Interviewer: The target is the epsilon chain of spinach chloroplast ATP synthase: MTLNLCVLTPNRSIWNSEVKEIILSTNSGQIGVLPNHAPTATAVDIGILRIRLNDQWLTLALMGGFARIGNNEITILVNDAERGSDIDPQEAQQTLEIAEANLRKAEGKRQKIEANLALRRARTRVEASNTISS
The starting design is an antibody Fv: VH: QVQLVQSGAEVKKPGSSVKVSCKASGGSDSTIDVHWVRQAPGQGLEYLGYILDIFGSTNYNEKFKGRVTITADKSTSTAYMELSSLRSEDTAVYYCARNDDGFFFHPLEYWGQGTMVTVSS VL: DVVMTQSPLSLPVTLGQPASISCRSSQSLDSGADPKLLYWFQQRPGQSPRRLIYKASELDSGVPDRFSGSGSGTDFTLKISRVEAEDVGVYYCMQLVELIATFGQGTKLEIK

Backbone model:
């Protein structure tokens, strides 16, 4: 048994295939989705989507959004997403270092909120890229 | 099975707007993902855009961007397409379409009966 | 925009004979793998369109098995193994690669 998974941004598809299982980061924690999972709709946090194809796991970096699950169909609509294999690990690491420096330099509530979001995105991209290079 | 019933035919002047409704009945409770397609008399099919019920997310054919607005009301299972600044070349039958299974890449399974919009002076 | 080109545009067929409709896209519809984002629709005279085939080759429920779809990349084909009178109408291919669909021009199938 399989699931139909698609991952969309507002104007393009990042993923569209049958999969065996996913692990999705939500606002209330990680959830695993196998075939015949109960219908649900949930917010998707900035984090890793793990996708199982037979015995292989692949990763996507998700930048937040929502997911609709039911009838062995999964539609994830996110603000942005990248396949781990499409992320340059060195560029991702450099972006992380810049985000860390910007958080240390941030002054006031607004700048700290923005810097923390950028840091979360950068960490997610590094994590997603490492599943390919490791 | 999903049945889609659209609002009745309309005759409009150039420069005005039209709003066509599409009410769903039957089928599963899964979604109001609705696509809009038009067909000018004697011509082929032309895609306008869609709405996904997740957050009211919309996407429009660039040809109609700025003139088309697609909305949905989940409480009444009704989608709407509004086309503004009408021209004579907008004369067409307008169709709504959706699916039963809720997967984006299985679109246009069920079609409404069509709504004739005639734009003339 | 992805341009979809059908041939022929007019297809007269004798009852009981096969029919074949070609659809060509300006860019690949499968990135070299599944899924193939190519769909076929039938519009009988005076009726709304009806989806026949999704993902290039999957028949919709209630579609007779004399219909089949095939193809990959940029070249796709709809076949009817034995044309029946009820098959009269216009057939459209459609793609969904960039989330905005485009249709071919249509192929009018008629019984001669």
């Amino acid at each position: 048994m399989t699931l139909n998974l698609c991952v969309l941004t507002p104007n393009r598809s990042i993923w569209n295939s049958e999969v065996k299982e996913i692990i999705l980061s939500t606002n209330s924690g990680q959830i695993g989705v196998l075939p015949n999972h109960a219908p649900t709709a949930t917010a998707v946090d900035i984090g890793i989507l793990r996708i199982r194809l037979n015995d292989q796991w692949l990763t996507l970096a998700l930048m937040g959004g929502f997911a609709r699950i039911g009838n062995n169909e999964i539609t994830i609509l996110v603000n942005d997403a990248e396949r781990g294999s499409d992320i340059d690990p060195q560029e991702a690491q450099q972006t992380l270092e810049i985000a860390e420096a910007n958080l240390r330099k941030a002054e006031g509530k607004r700048q700290k909120i923005e810097a923390n979001l950028a840091l979360r995105r950068a960490r997610t991209r590094v994590e997603a890229s490492n599943t390919i290079s490791s | 099975q999903v049945q889609l019933v659209q609002s009745g035919a309309e005759v409009k002047k150039p420069g005005s707007s039209v709003k066509v409704s599409c009410k769903a009945s039957g089928g599963s409770d899964s979604t109001i993902d609705v696509h809009w397609v038009r067909q000018a008399p004697g011509q082929g099919l032309e895609y306008l855009g869609y709405i996904l019920d997740i957050f009211g997310s919309t996407n429009y054919n660039e040809k109609f961007k700025g003139r088309v607005t697609i909305t949905a009301d989940k409480s009444t299972s009704t989608a709407y397409m509004e086309l503004s600044s009408l021209r004579s070349e907008d004369t067409a039958v307008y169709y709504c379409a959706r699916n039963d299974d809720g997967f984006f890449f299985h679109p246009l399974e069920y079609w409404g009966q069509g709504t004739m919009v005639t734009v003339s002076s | 925009d992805v341009v979809m080109t059908q041939s022929p545009l007019s297809l007269p067929v004798t009852l009981g004979q096969p029919a074949s409709i070609s659809c060509r896209s300006s860019q690949s519809l499968d990135s070299g793998a599944d899924p193939k984002l190519l769909y076929w629709f039938q519009q009988r005279p005076g009726q709304s369109p009806r989806r026949l085939i999704y993902k290039a080759s999957e028949l919709d429920s209630g579609v007779p098995d004399r219909f089949s779809g095939s193809g990959s990349g940029t070249d796709f084909t709809l076949k009817i193994s034995r044309v029946e009178a009820e098959d009269v109408g216009v057939y459209y291919c459609m793609q969904l690669v960039e989330l905005i669909a485009t249709f071919g021009q249509g192929t009018k199938l008629e019984i001669k």
How does it sit?

Designer: These structures are modelled, so every effect on binding is a prediction rather than a measurement. Numbering runs sequentially along each chain; binder residues carry VH or VL, and unlabelled residues are the target's.

The Fv lies mostly against beta strands. VH Phe103, VH Phe104 and VH Phe105, in CDR-H3, cover the area around Cys6 and Leu8. VH Phe55 rests on Phe66 and Leu77, VH Asp33 pairs with Arg68, and VL Leu99 meets Asn11 and Arg12.

Interviewer: What about VH phenylalanine 103 to valine with VL leucine 99 to valine?

Designer: The phenylalanine touches Asn4, Leu5, Cys6 and Glu73; the leucine, Asn11 and Arg12. This mutant is a large predicted loss, with no reliable placement on the target. Shrinking both side chains may remove too much packing.

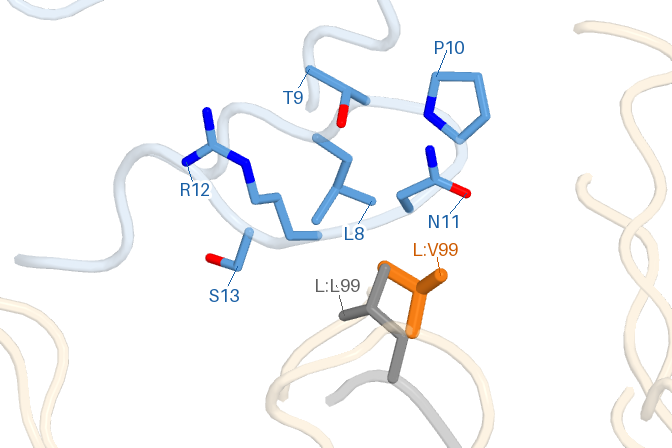
VL leucine 99 to valine near Asn11 and Arg12, with the old side chain gray, the new orange and target residues blue. These views use one predicted model apiece and draw its polar contacts as dashes; a bond that most other predictions lack is treated as absent in the text.

Interviewer: And VH phenylalanine 103 to arginine with VL leucine 99 to glutamine?

Designer: The same contacts are at stake, and the pair is predicted to be very harmful. No dependable pose emerges, so neither polar replacement can be singled out.

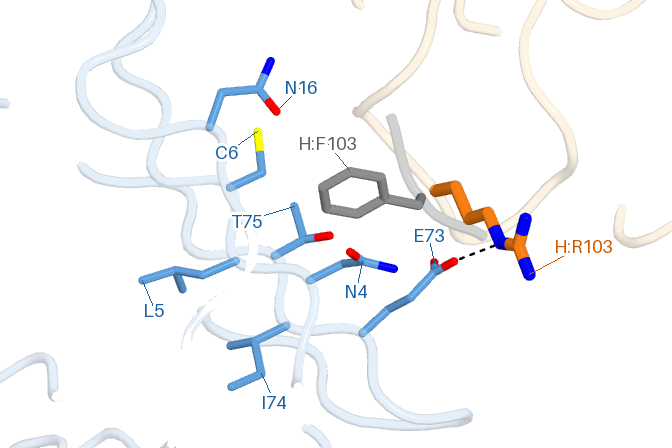
VH phenylalanine 103 to arginine near Asn4, Cys6 and Glu73.

Interviewer: How about VH isoleucine 54 to phenylalanine, VL proline 35 to aspartate and VL leucine 99 to valine?

Designer: The isoleucine touches Arg68, the proline Asn16, and the leucine Asn11 and Arg12. The edits are predicted to be harmless but no improvement, so the start remains the incumbent. The ring adds Ala41, the aspartate hydrogen-bonds to Asn16 through its backbone, and the valine keeps both neighbours.

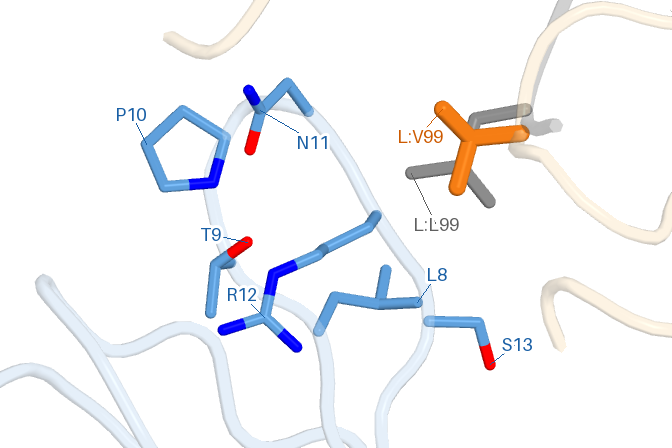
VL leucine 99 to valine beside Asn11 and Arg12.

Interviewer: What of VH threonine 31 to aspartate with VH isoleucine 54 to phenylalanine?

Designer: The threonine grazes Arg68, and the isoleucine leans on it. This is a predicted gain, and the mutant becomes the incumbent. VH Asp31 forms a salt bridge with Arg68, while VH Phe54 spans Ala41 and Arg68. An opposite charge and a broad ring plausibly suit the arginine, though neither edit is tested alone.

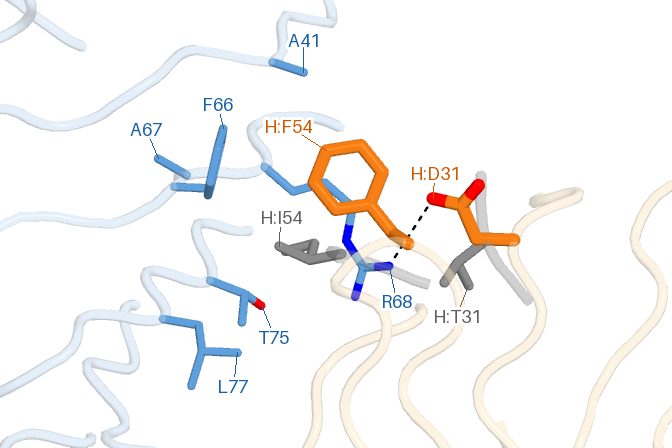
VH isoleucine 54 to phenylalanine and VH threonine 31 to aspartate around Ala41 and Arg68.

Interviewer: And VH aspartate 31 to tyrosine, VH tyrosine 50 to methionine and VH phenylalanine 55 to leucine?

Designer: The aspartate holds that bridge, the tyrosine brushes Pro10, and the phenylalanine covers Phe66, Arg68, Thr75 and Leu77. A large predicted loss follows, without a trustworthy pose. Giving up both the charge and the ring at VH 55 may be responsible.

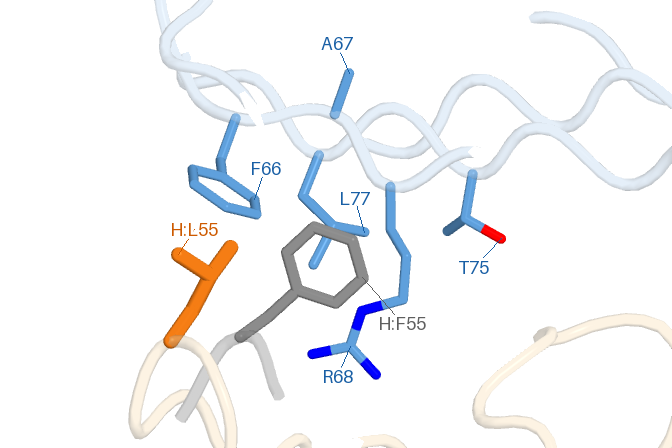
VH phenylalanine 55 to leucine near Phe66 and Leu77.

Interviewer: What about VH aspartate 101 to arginine with VL alanine 33 to proline?

Designer: The aspartate sits against the similarly charged Glu73; the alanine has no lasting contact. The pair is predicted to be harmless, and the incumbent stays. The arginine bridges to Glu73 and the proline meets Trp15, but the Fv shifts, losing hydrogen bonds to Pro10 and Arg68. These changes may cancel out.

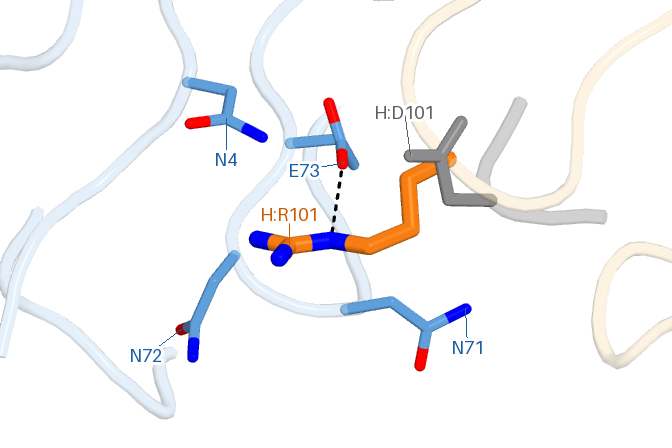
VH aspartate 101 to arginine near Asn4 and Glu73.

Interviewer: How do VH aspartate 29 to asparagine, VH aspartate 101 to arginine and VL proline 35 to leucine fare?

Designer: VH Asp29 has no steady partner, VH Asp101 adjoins Glu73, and the proline touches Asn16 and Ser17. The mutant is predicted to be very harmful. In a shifted pose, the arginine only skims Asn4 and Glu73, and the leucine keeps just Ser17. VH Phe103 leaves Asn4 and Leu5, which may contribute.

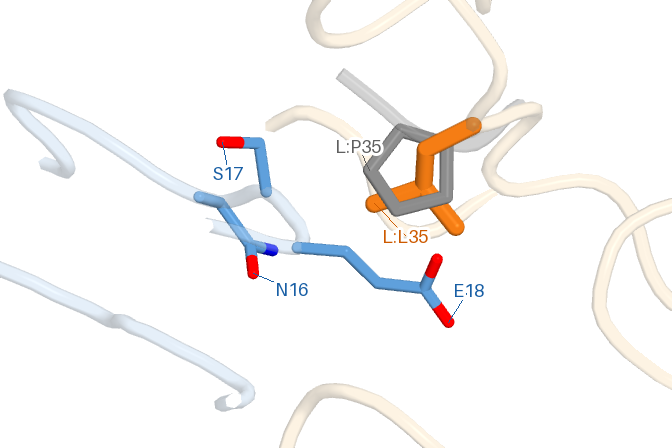
VL proline 35 to leucine near Asn16 and Ser17, with the old binder laid onto the new pose.

Interviewer: And VH phenylalanine 105 to arginine with VH proline 107 to aspartate?

Designer: The ring contacts Cys6, Leu8, Ser13 and Asn16, while the proline makes no stable contact. The predicted loss is large, and the Fv finds no convincing position. Lost packing or an altered loop shape could be the cause.

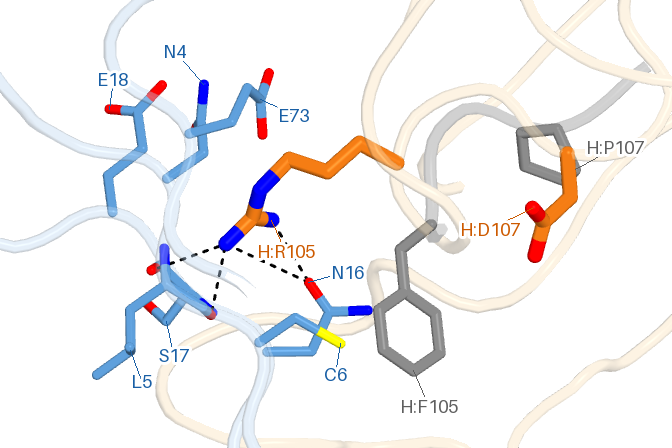
VH phenylalanine 105 to arginine and VH proline 107 to aspartate, with Cys6, Asn16 and Glu73.

Interviewer: What of VH asparagine 59 to phenylalanine, VH aspartate 101 to arginine and VL leucine 99 to arginine?

Designer: The asparagine hydrogen-bonds to Pro10's backbone, the aspartate adjoins Glu73, and the leucine meets Asn11 and Arg12. Together the edits are predicted to be very harmful. VL Arg99 bonds to the backbone of Thr9 and Pro10, but VH Phe59 hardly reaches the target and VH Arg101 forms no bridge. CDR-H3 also loses contacts with Asn4, Leu5 and Arg68, perhaps outweighing the additions.

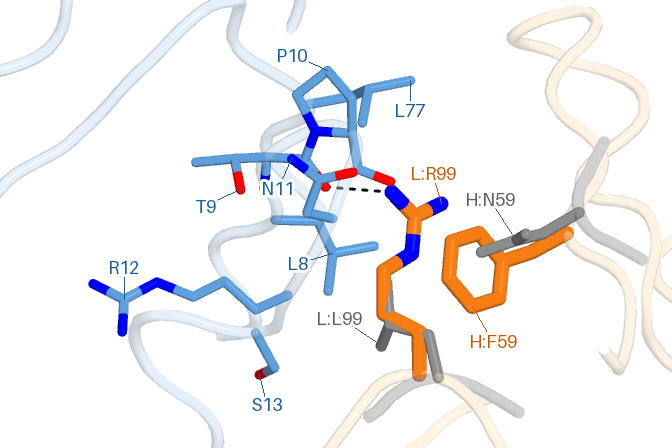
VL leucine 99 to arginine and VH asparagine 59 to phenylalanine around Pro10 and Asn11.

Interviewer: How about VH phenylalanine 103 to glycine, VH phenylalanine 105 to arginine, VL serine 31 to leucine and VL leucine 96 to glycine?

Designer: The rings cover the patch around Cys6; neither VL residue has a regular partner. A slight predicted gain makes this mutant the incumbent. VH Arg105 bridges to Glu73 and touches Asn4. VL Leu31 lies on Ser13 and Trp15, its backbone bonding to Arg83, while the glycines touch little or nothing.

The same arginine accompanied a loss earlier, so context seems to matter. Perhaps removing the ring at VH 103 clears its path to Glu73.

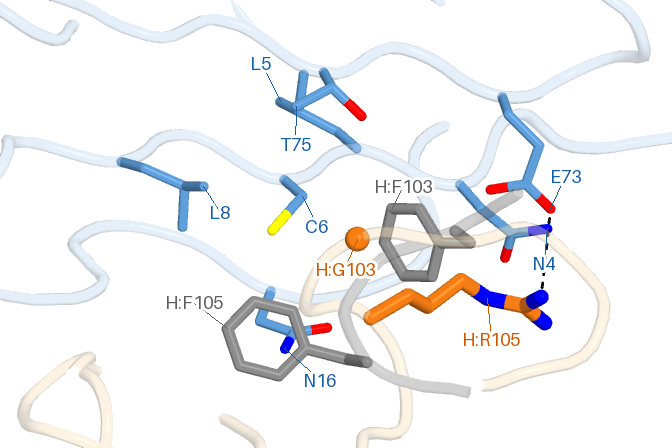
VH phenylalanine 105 to arginine and VH phenylalanine 103 to glycine near Asn4, Cys6 and Glu73.

Interviewer: And VH phenylalanine 54 to serine with VL valine 97 to tryptophan?

Designer: The ring rests on Ala41 and Arg68, and the valine pairs backbone to backbone with Ser13. This brings a large predicted loss and no credible pose. Serine may sacrifice packing, or tryptophan may crowd the pairing.

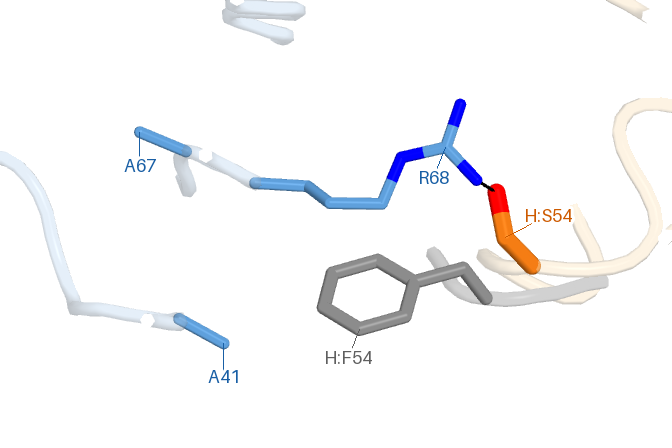
VH phenylalanine 54 to serine beside Ala41 and Arg68.

Interviewer: What about VH aspartate 101 to serine, VL aspartate 34 to glycine and VL proline 35 to valine?

Designer: VH Asp101 still faces Glu73, VL Asp34 now lacks a steady contact, and the proline grazes Asn16 and Ser17. The mutant is predicted to be slightly helpful and takes over as incumbent. Serine still touches Glu73, and the VL edits add no contacts. Relief of charge repulsion is a plausible reason, though the serine is not tested alone.

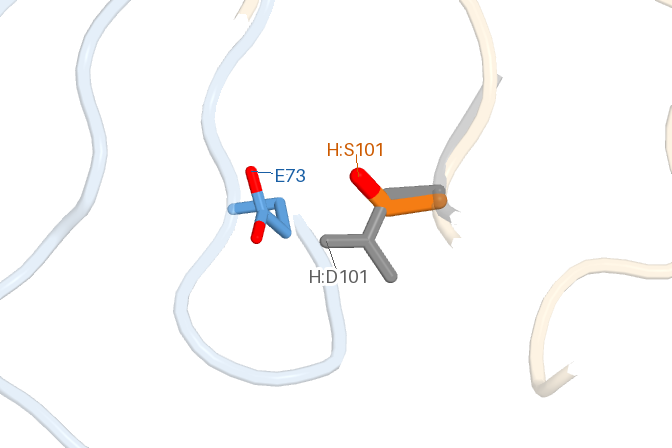
VH aspartate 101 to serine beside Glu73.

Interviewer: What of VH aspartate 29 to tyrosine with VL leucine 99 to valine?

Designer: The aspartate has no regular partner; the leucine now touches Leu8, Asn11, Arg12 and Ser13. The result is a predicted loss. Tyrosine hydrogen-bonds to the backbone of Gly70 and Asn71, but valine gives up Leu8 and Ser13. Its shorter reach, tolerated in an earlier mutant, may matter in this setting.

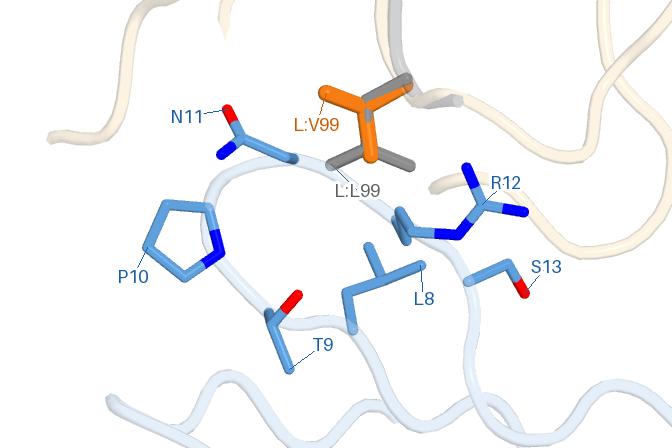
VL leucine 99 to valine along Leu8 to Ser13.

Interviewer: And VL valine 97 to leucine with VL leucine 99 to valine?

Designer: They make backbone bonds to Ser13 and Asn11 respectively, alongside the leucine's packing. The swap is predicted to be harmful. Both bonds survive and VL Leu97 touches Arg12, but VL Val99 again misses Leu8 and Ser13, and VL Glu98 loses its bridge to Arg12. Either change could contribute.

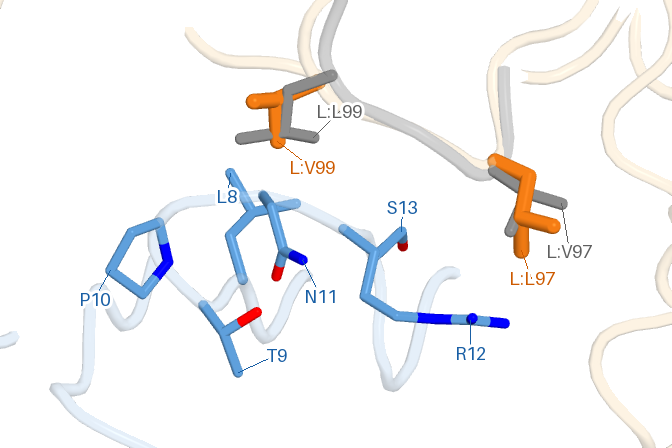
VL leucine 99 to valine and VL valine 97 to leucine near Leu8, Arg12 and Ser13.

Interviewer: How about VH phenylalanine 55 to glutamine, VH arginine 105 to serine and VL valine 97 to glutamate?

Designer: The ring covers Phe66, Arg68, Thr75 and Leu77; the arginine engages Asn4, Asn16 and Glu73; the valine bonds to Ser13. This mutant is a predicted loss. Glutamine keeps only Phe66 and Leu77, and serine offers Glu73 a hydrogen bond in place of a salt bridge. VL Glu97 bridges to Arg12 as VL Glu98 lets go, probably compensating for little.

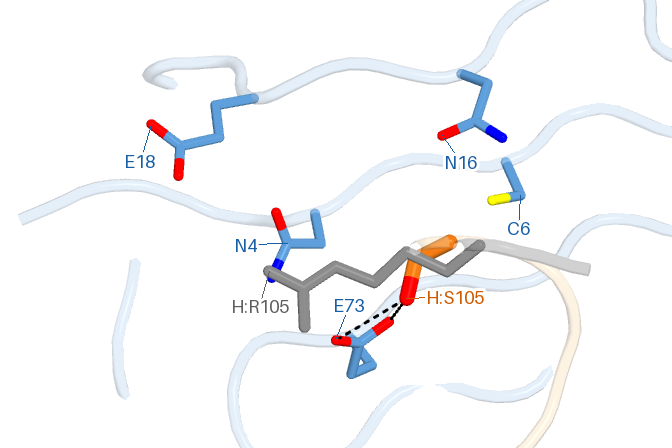
VH arginine 105 to serine near Asn4, Asn16 and Glu73.

Interviewer: Which design comes out best?

Designer: The incumbent with VH Ser101, VL Gly34 and VL Val35, a large predicted gain over the start. It also retains VH Asp31, VH Phe54, VH Gly103, VH Arg105, VL Leu31 and VL Gly96, and its interface is confidently modelled.
Its sequence is: VH: QVQLVQSGAEVKKPGSSVKVSCKASGGSDSDIDVHWVRQAPGQGLEYLGYILDFFGSTNYNEKFKGRVTITADKSTSTAYMELSSLRSEDTAVYYCARNDSGGFRHPLEYWGQGTMVTVSS VL: DVVMTQSPLSLPVTLGQPASISCRSSQSLDLGAGVKLLYWFQQRPGQSPRRLIYKASELDSGVPDRFSGSGSGTDFTLKISRVEAEDVGVYYCMQGVELIATFGQGTKLEIK

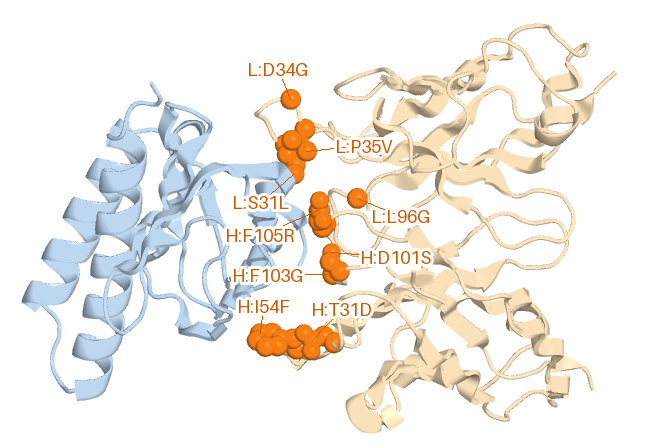
The whole final complex, target pale blue and binder pale orange, with side chains that differ from the start as orange spheres.

Interviewer: What does this target want from a binder?

Designer: With the caution that edits come in groups, the predictions favor an acid at VH 31 for Arg68, and aromatic rings at VH 54 and VH 55 over Ala41, Arg68, Phe66 and Leu77. Near Glu73 they favor a small neutral residue at VH 101 and arginine at VH 105, accompanied by glycine at VH 103.

Along Leu8 to Trp15, they favor leucines at VL 31 and VL 99, glutamate at VL 98 for Arg12, and the hydrogen bonds from VH Asn59 and VL Val97 to the target's backbone. They argue against shrinking those rings, shortening VL Leu99, or adding contacts at the expense of established ones.